# Side-chain substitutions in a nanobody against a plant elongation factor domain

A site that combines exposed hydrophobic side chains with open polypeptide backbone poses two chemical problems. A binder must cover the nonpolar groups with a complementary shape, and it must supply hydrogen bonds to any polar groups that it takes away from water. The GST C-terminal domain of probable elongation factor 1-gamma 1 from Arabidopsis thaliana presented such a site, with aromatic and aliphatic residues on and beside its helices and a largely polar loop near its C-terminus.

Target sequence: SLIEYAQIEQWIDFSSLEIYASILRWFGPRMGFMPYSAPAEEGAISTLKRALDALNTHLTSNTYLVGHSITLADIITVCNLNLGFATVMTKKFTSEFPHVERYFWTVVNQPNFTKVLGDVKQTEAVPPI

The binder was a nanobody (VHH) of 119 residues, whose three variable loops are called CDR1, CDR2 and CDR3.

Starting sequence: EVQLVESGGGLVQPGGSLTLSCAASGSSSTPLVMAWYRQAPGKKRELVAGIFPLGLTIYMDSVKGRFTISRDNAKNSVYLQMNSLRAEDTAVYYCAALLGDGPIAPLYWGQGTLVTVSS

Co-folded model of the target and the binder:
Amino acid sequence: SLIEYAQIEQWIDFSSLEIYASILRWFGPRMGFMPYSAPAEEGAISTLKRALDALNTHLTSNTYLVGHSITLADIITVCNLNLGFATVMTKKFTSEFPHVERYFWTVVNQPNFTKVLGDVKQTEAVPPI
Amino acid sequence: EVQLVESGGGLVQPGGSLTLSCAASGSSSTPLVMAWYRQAPGKKRELVAGIFPLGLTIYMDSVKGRFTISRDNAKNSVYLQMNSLRAEDTAVYYCAALLGDGPIAPLYWGQGTLVTVSS
Repeated sequence: SLIEYAQIEQWIDFSSLEIYASILRWFGPRMGFMPYSAPAEEGAISTLKRALDALNTHLTSNTYLVGHSITLADIITVCNLNLGFATVMTKKFTSEFPHVERYFWTVVNQPNFTKVLGDVKQTEAVPPI
Repeated sequence: EVQLVESGGGLVQPGGSLTLSCAASGSSSTPLVMAWYRQAPGKKRELVAGIFPLGLTIYMDSVKGRFTISRDNAKNSVYLQMNSLRAEDTAVYYCAALLGDGPIAPLYWGQGTLVTVSS
């Protein structure tokens, strides 16, 4: 429907601007993609936590982001979360967002995602500077 | 075992162009991030450009508008189109990839390809 299409676009924008961008600002300096700044990293982590809290709240009563099946919103969001899970988002960090954890592992273990992402692993530590 | 192989380096005059290529082999997964770094003599290795999932790209300021990074996920390859080359772009260029395939997220590195910009 038009409402579901609009919701899909809103989640894609949220995922890209709030989740992905924050993960990059956290991860990037530690891998040399940009200069390291402790205040900038703290800001990136704070922004990411606010975004994950909002996502976690939505996923309390929803299996997927829009409707009852996987849409492009989930594909993009899970790909963006995977960058975080693989690099900076340790189990200690993600345990604060249990519905995001459930959602992530539910979706990435589906056959279509495994074909693209392989066997997804969660990082055990934040990369050193 | 994952291997990154760079190619396309060489000698070019200022204002000229080169295309660098890097192929990642030994992985069944598409890399999460692919990037180009460079190291000039006596300097530390620095990021030149990176390409992230869903096509987001980043560039160091001095190459913005002159260099373009792209990737071909089917070939696990990344490219760097370098235009309007300057003497300051002279360096060994290294391909890097993040695969997300282990318990710690290591960058894999190629052995480098030399780019010399000289009149």

Residues were numbered sequentially along each chain, without an antibody numbering scheme. Each trial compared one substitution with the parent sequence, meaning the best design up to that point. All structures and binding outcomes were computational predictions, and none was measured.

## Trial 1: D101P

The CDR3 substitution D101P was predicted to be deleterious and was not retained. Asp101 had only grazed target Lys121, yet the proline variant could not be placed reliably on the target. With so little contact at stake, the likelier cause was proline's ring, which restricts the backbone and may have distorted the loop.

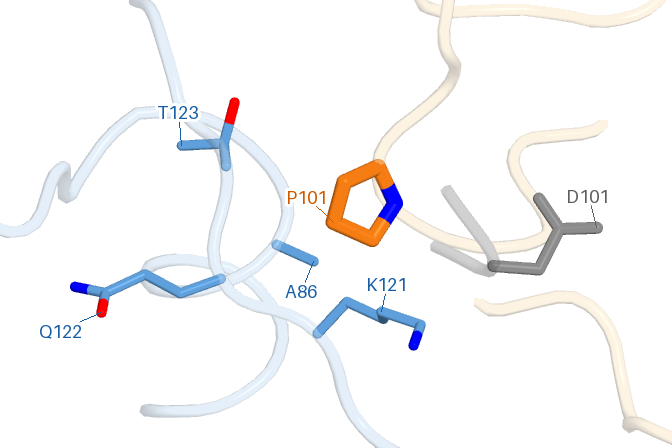
D101P is shown with the variant laid onto the parent's pose, the old side chain in gray, the new one in orange, and target Ala86, Lys121, Gln122 and Thr123 in blue. These views use one predicted model apiece and draw its polar contacts as dashes; the text counts only contacts that most of the models share.

## Trial 2: L56F

In CDR2, L56F was predicted to be neutral, so the parent sequence stood. Leucine and phenylalanine both rested against target Tyr20, and the larger aromatic surface apparently added nothing useful.

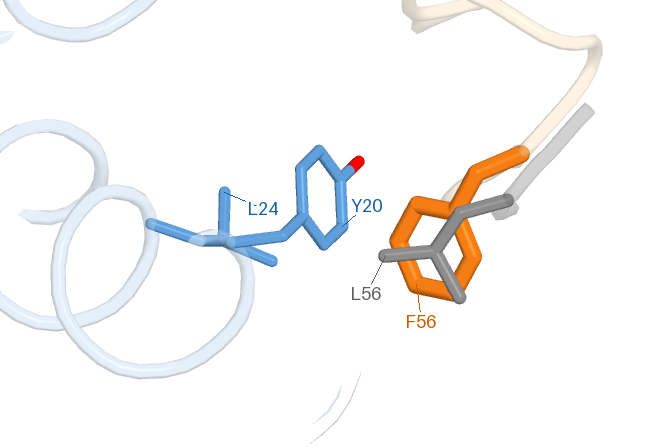
L56F is shown beside target Tyr20 and Leu24.

## Trial 3: V33P

V33P, in CDR1, was expected to reduce affinity and was discarded. The binder's Val33 had lain against the target's Phe33, whereas the variant had no dependable binding geometry. Valine suits an extended backbone, and proline, which lacks an amide hydrogen, may have disturbed that local structure.

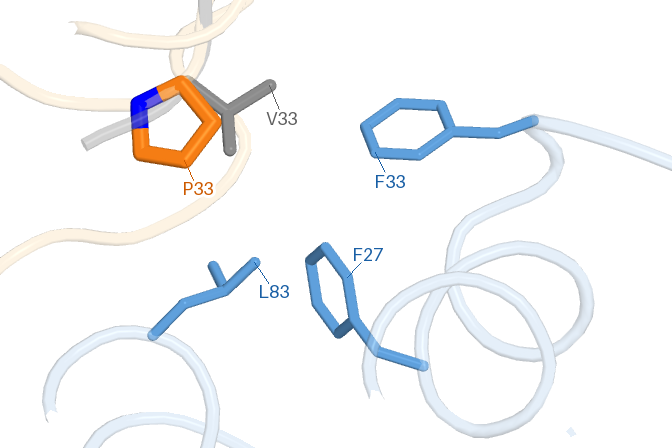
V33P is shown with the variant laid onto the parent's pose, near target Phe27, Phe33 and Leu83.

## Trial 4: L56Q

The CDR2 substitution L56Q was predicted to be beneficial and entered the parent sequence. Glutamine preserved leucine's contact with target Tyr20, while binder Phe52 gained one with target Leu83. Glutamine can lay its methylene groups against a ring while presenting a polar tip, which may have suited this position better than a wholly nonpolar side chain.

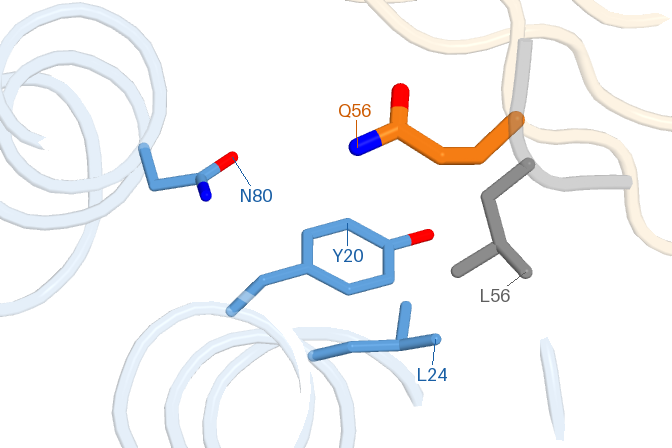
L56Q is shown with target Tyr20, Leu24 and Asn80.

## Trial 5: F52V

F52V, also in CDR2, was predicted to be severely damaging, and phenylalanine stayed. Its ring had nestled among target Tyr20, Phe27, Phe33 and Leu83, but valine gave no trustworthy model of the complex. The short, branched side chain probably could not reach into this hydrophobic cluster.

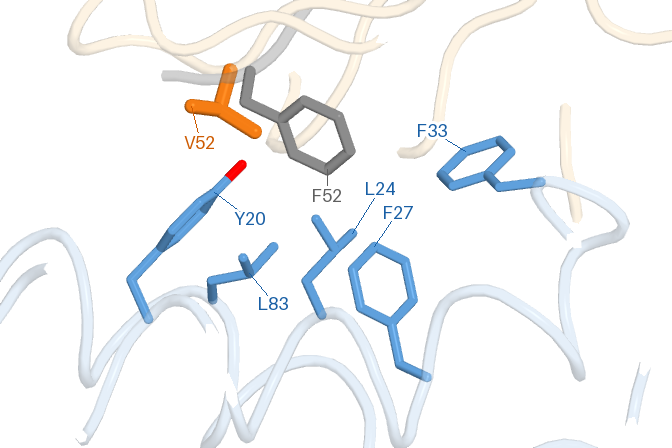
F52V is shown among target Tyr20, Leu24, Phe27, Phe33 and Leu83.

## Trial 6: L98V

In CDR3, L98V was predicted to be tolerated without benefit and was not adopted. Leu98 had touched target Met31. Valine met target Phe27 instead, and binder Val33 also gained contact with that ring. One hydrophobic arrangement seemed to have replaced another of similar value.

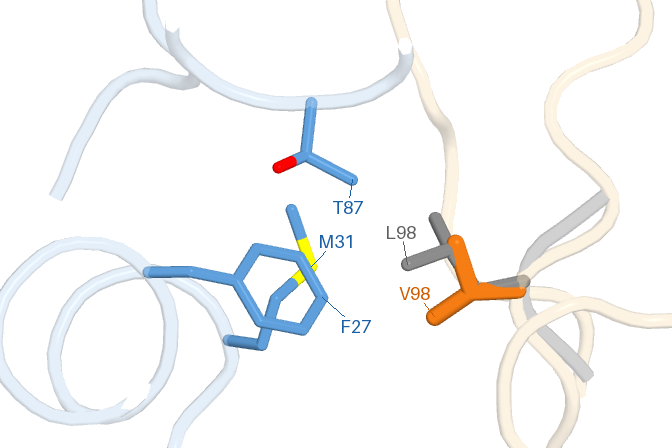
L98V is shown with target Phe27, Met31 and Thr87.

## Trial 7: G100N

G100N, in CDR3, was expected to enhance affinity greatly and was carried forward. Glycine had merely brushed target Ala86 and Lys121, whereas asparagine lay against Lys121 and hydrogen-bonded to its backbone. Binder Leu32 and Ile104 also gained contacts with target Ala86 and Pro127, respectively, although binder Phe52 parted from target Phe27. The new hydrogen bond plausibly fastened CDR3 to the target's polar loop and helped other residues settle.

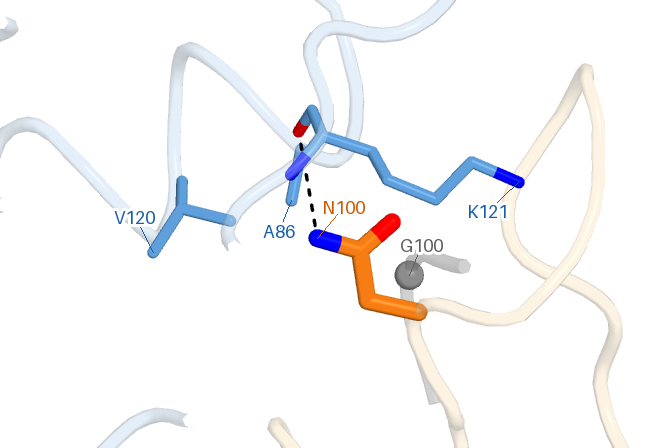
G100N is shown beside target Ala86, Val120 and Lys121.

## Trial 8: N100Q

Lengthening the same side chain by a methylene group, N100Q, was predicted to be deleterious, so Asn100 remained. Glutamine kept the hydrogen bond to the backbone of target Lys121, added one to target Asn82, and leaned on target Ala86 in place of Lys121. These contacts did not readily explain the decline, although a longer side chain may cost more entropy to immobilize.

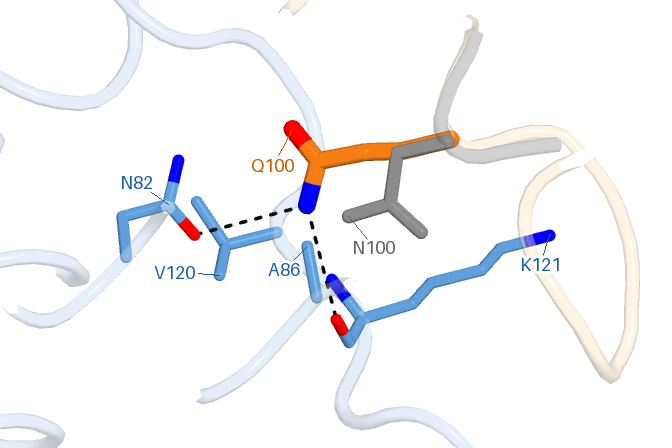
N100Q is shown with target Asn82, Ala86, Val120 and Lys121.

## Trial 9: F52M

The CDR2 substitution F52M was predicted to be advantageous and joined Gln56 and Asn100 in the parent sequence. Phenylalanine had contacted target Tyr20, Leu24, Phe33 and Leu83. Methionine retained only Tyr20 and Phe33, and binder Leu98 lost its contact with target Met31, so the contacts alone did not account for the gain. Being longer than valine and more flexible than phenylalanine, methionine may have reached the cluster with less strain.

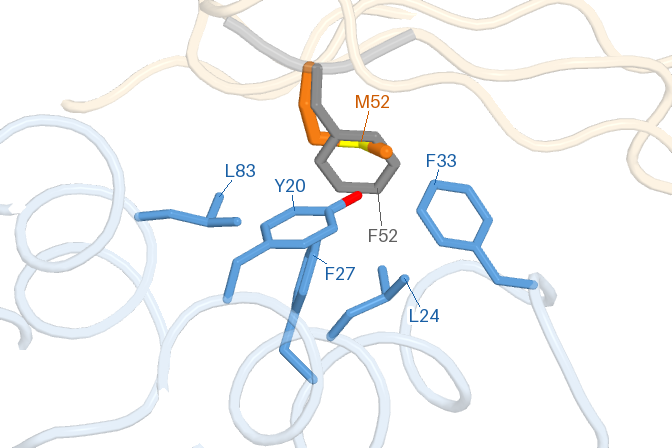
F52M is shown among target Tyr20, Leu24, Phe27, Phe33 and Leu83.

## Trial 10: P103Y

P103Y, in CDR3, was expected to reduce affinity and was rejected. Pro103 had rested on target Glu124, with a hydrogen bond joining their backbones, whereas tyrosine found no lasting partner. In CDR1, Thr30 lost its hydrogen bond to the backbone of target Val116, Val33 left target Met31, and Leu32 shifted from target Ala86 to Leu83. Proline's rigidity had probably held CDR3 in a shape that supported the wider interface.

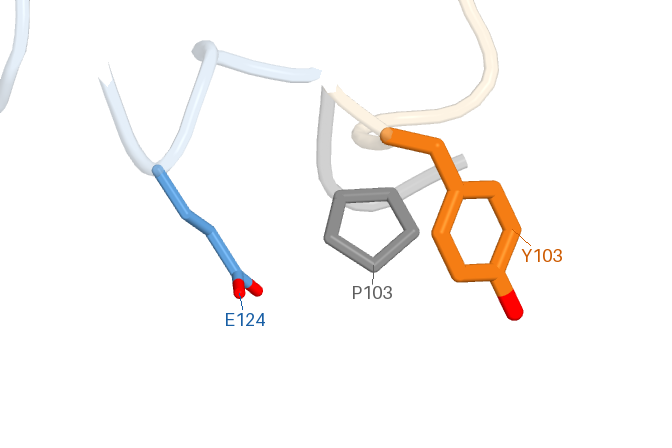
P103Y is shown beside target Glu124.

## Trial 11: P103I

An aliphatic substitution at the same position, P103I, was predicted to be damaging, and proline was kept. Isoleucine lost the interactions with target Glu124, and the CDR1 contacts changed as they had with tyrosine. Renewed contact between binder Leu98 and target Met31 did not compensate. Together, these trials suggested that backbone shape mattered more here than hydrophobic bulk.

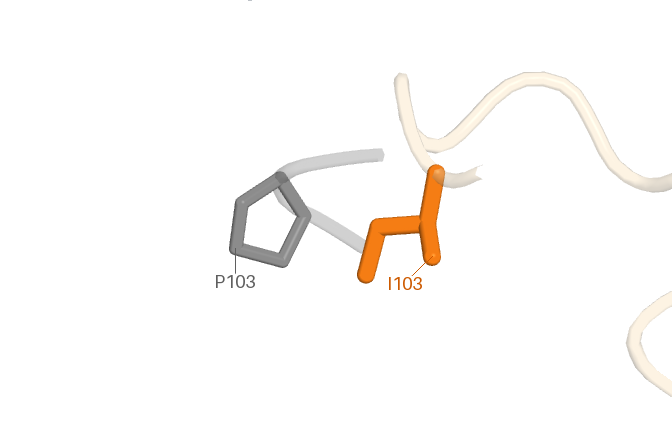
P103I is shown with the parent binder laid onto the variant's pose and no target residue close enough to be drawn.

## Trial 12: L98N

In CDR3, L98N was predicted to be strongly deleterious and was dropped. Leucine had lain against target Phe27, while asparagine met target Met31. Binder Ile104 lost contact with target Pro127, although binder Val33 gained target Phe33. Since valine had been tolerated here, polarity was the likelier fault: an amide placed among nonpolar groups gives up water without receiving hydrogen bonds in return.

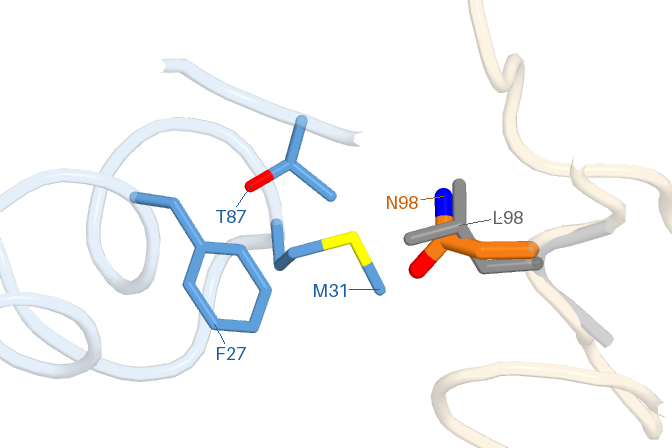
L98N is shown with target Phe27, Met31 and Thr87.

## Trial 13: D101S

The CDR3 substitution D101S was predicted to be neutral, leaving the parent sequence unchanged. Serine, like aspartate, made only glancing contact with target Lys121. The negative charge therefore seemed to contribute little, consistent with a backbone explanation for the earlier proline result.

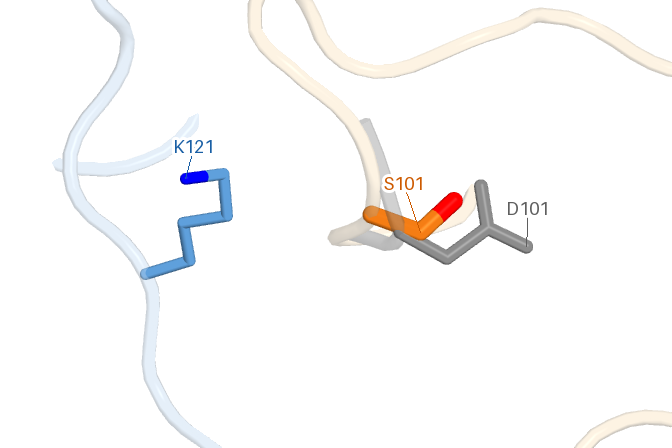
D101S is shown beside target Lys121.

## Trial 14: I104V

I104V, further along CDR3, was expected to leave affinity essentially unchanged and was not taken up. Both side chains sat against target Ala125 and Pro127, and binder Val33 gained contact with target Phe33. Isoleucine's additional carbon appeared dispensable.

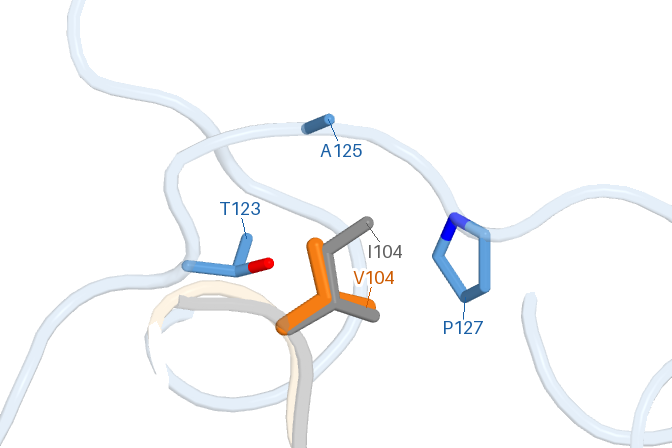
I104V is shown with target Thr123, Ala125 and Pro127.

## Trial 15: I58F

In CDR2, I58F was predicted to be damaging, so isoleucine was retained. Either residue contacted target Leu24 and Phe33, but the surroundings rearranged. Binder Met52 moved from target Phe33 to Leu83, and binder Leu98 from target Phe27 to Met31. Binder Tyr37 gained target Phe33, while binder Val33 lost target Met31. The larger ring may have crowded an already well-fitted patch.

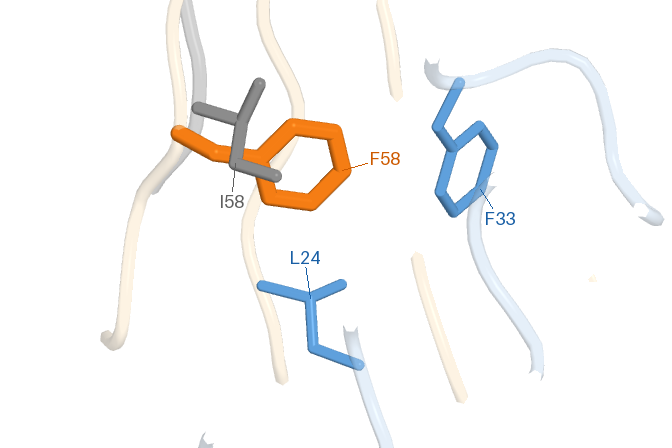
I58F is shown beside target Leu24 and Phe33.

## Trial 16: G102S

G102S, in CDR3, was expected to reduce affinity and was set aside. Neither residue did more than skim target Lys121. In CDR1, however, Thr30 lost its hydrogen bond to target Val116, Val33 separated from target Met31, and Leu32 exchanged target Ala86 for Leu83. Glycine permits backbone angles unfavorable to other residues, so serine may have altered the loop and with it the seating of the binder.

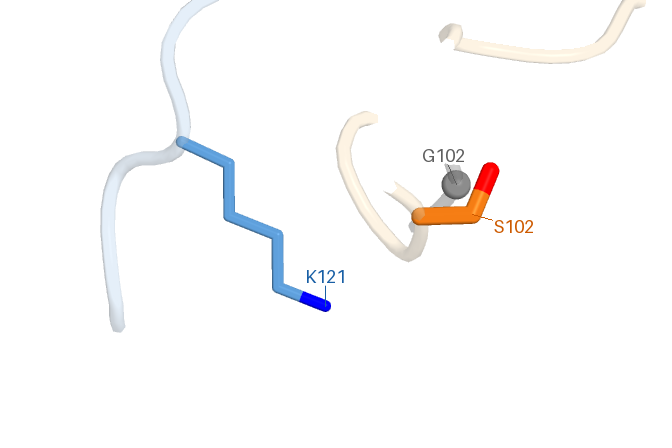
G102S is shown near target Lys121.

## Trial 17: L32D

The CDR1 substitution L32D was predicted to be severely damaging and was not kept. Leu32 had covered target Ala86, and with aspartate no reliable bound arrangement emerged. Stripping water from a carboxylate to place it against a methyl group was probably too costly.

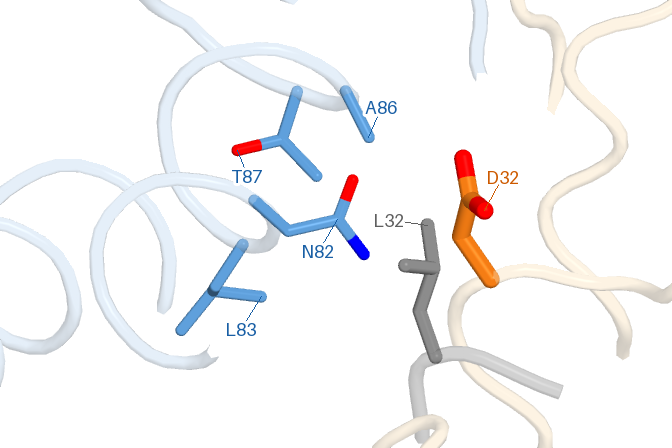
L32D is shown with target Asn82, Leu83, Ala86 and Thr87.

## The resulting design

The best design of the series carried L56Q, G100N and F52M. Together they were expected to enhance affinity greatly over the starting sequence, and the interface was modelled with confidence.

Final sequence: EVQLVESGGGLVQPGGSLTLSCAASGSSSTPLVMAWYRQAPGKKRELVAGIMPLGQTIYMDSVKGRFTISRDNAKNSVYLQMNSLRAEDTAVYYCAALLNDGPIAPLYWGQGTLVTVSS

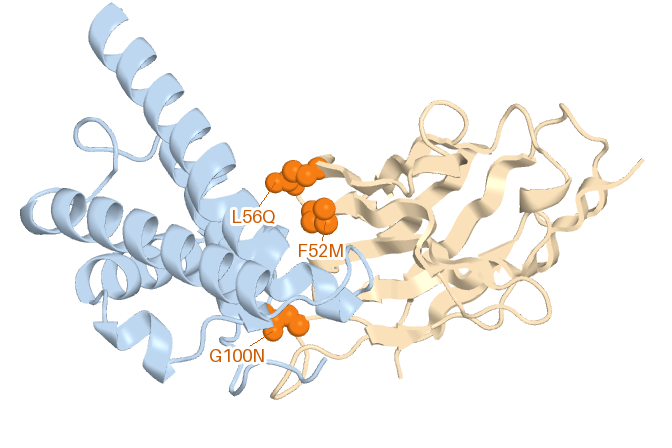
The whole final complex is shown with the target in pale blue, the binder in pale orange, and the side chains that differ from the start as orange spheres.

## What the predictions favored

Over the target's hydrophobic patch of Tyr20, Leu24, Phe27, Met31 and Phe33, the predictions favored nonpolar side chains of suitable reach and modest bulk. On the binder, these were methionine at position 52, isoleucine at 58, valine at 33, and leucine or valine at 98. Binder Leu32 covered target Ala86 nearby. Position 56 did best with glutamine, which in the final model both touched target Tyr20 and hydrogen-bonded to target Asn80. Binder Thr30, Tyr37, Leu47, Leu54 and Leu107 also made contacts, but were never varied.

Along the target's polar loop, the predictions favored hydrogen bonds to the backbone, from binder Asn100 to target Lys121 and from the main chain of binder Pro103 to target Glu124. Glycine was preferred at binder position 102, while aspartate or serine served at 101 and isoleucine or valine at 104.

The changes most to be avoided in the binder were charge at position 32, a polar amide at 98 and a short side chain at 52. Smaller but clear predicted penalties followed added bulk at 58 or 100, proline at 33 or 101, and replacement of Gly102 or Pro103.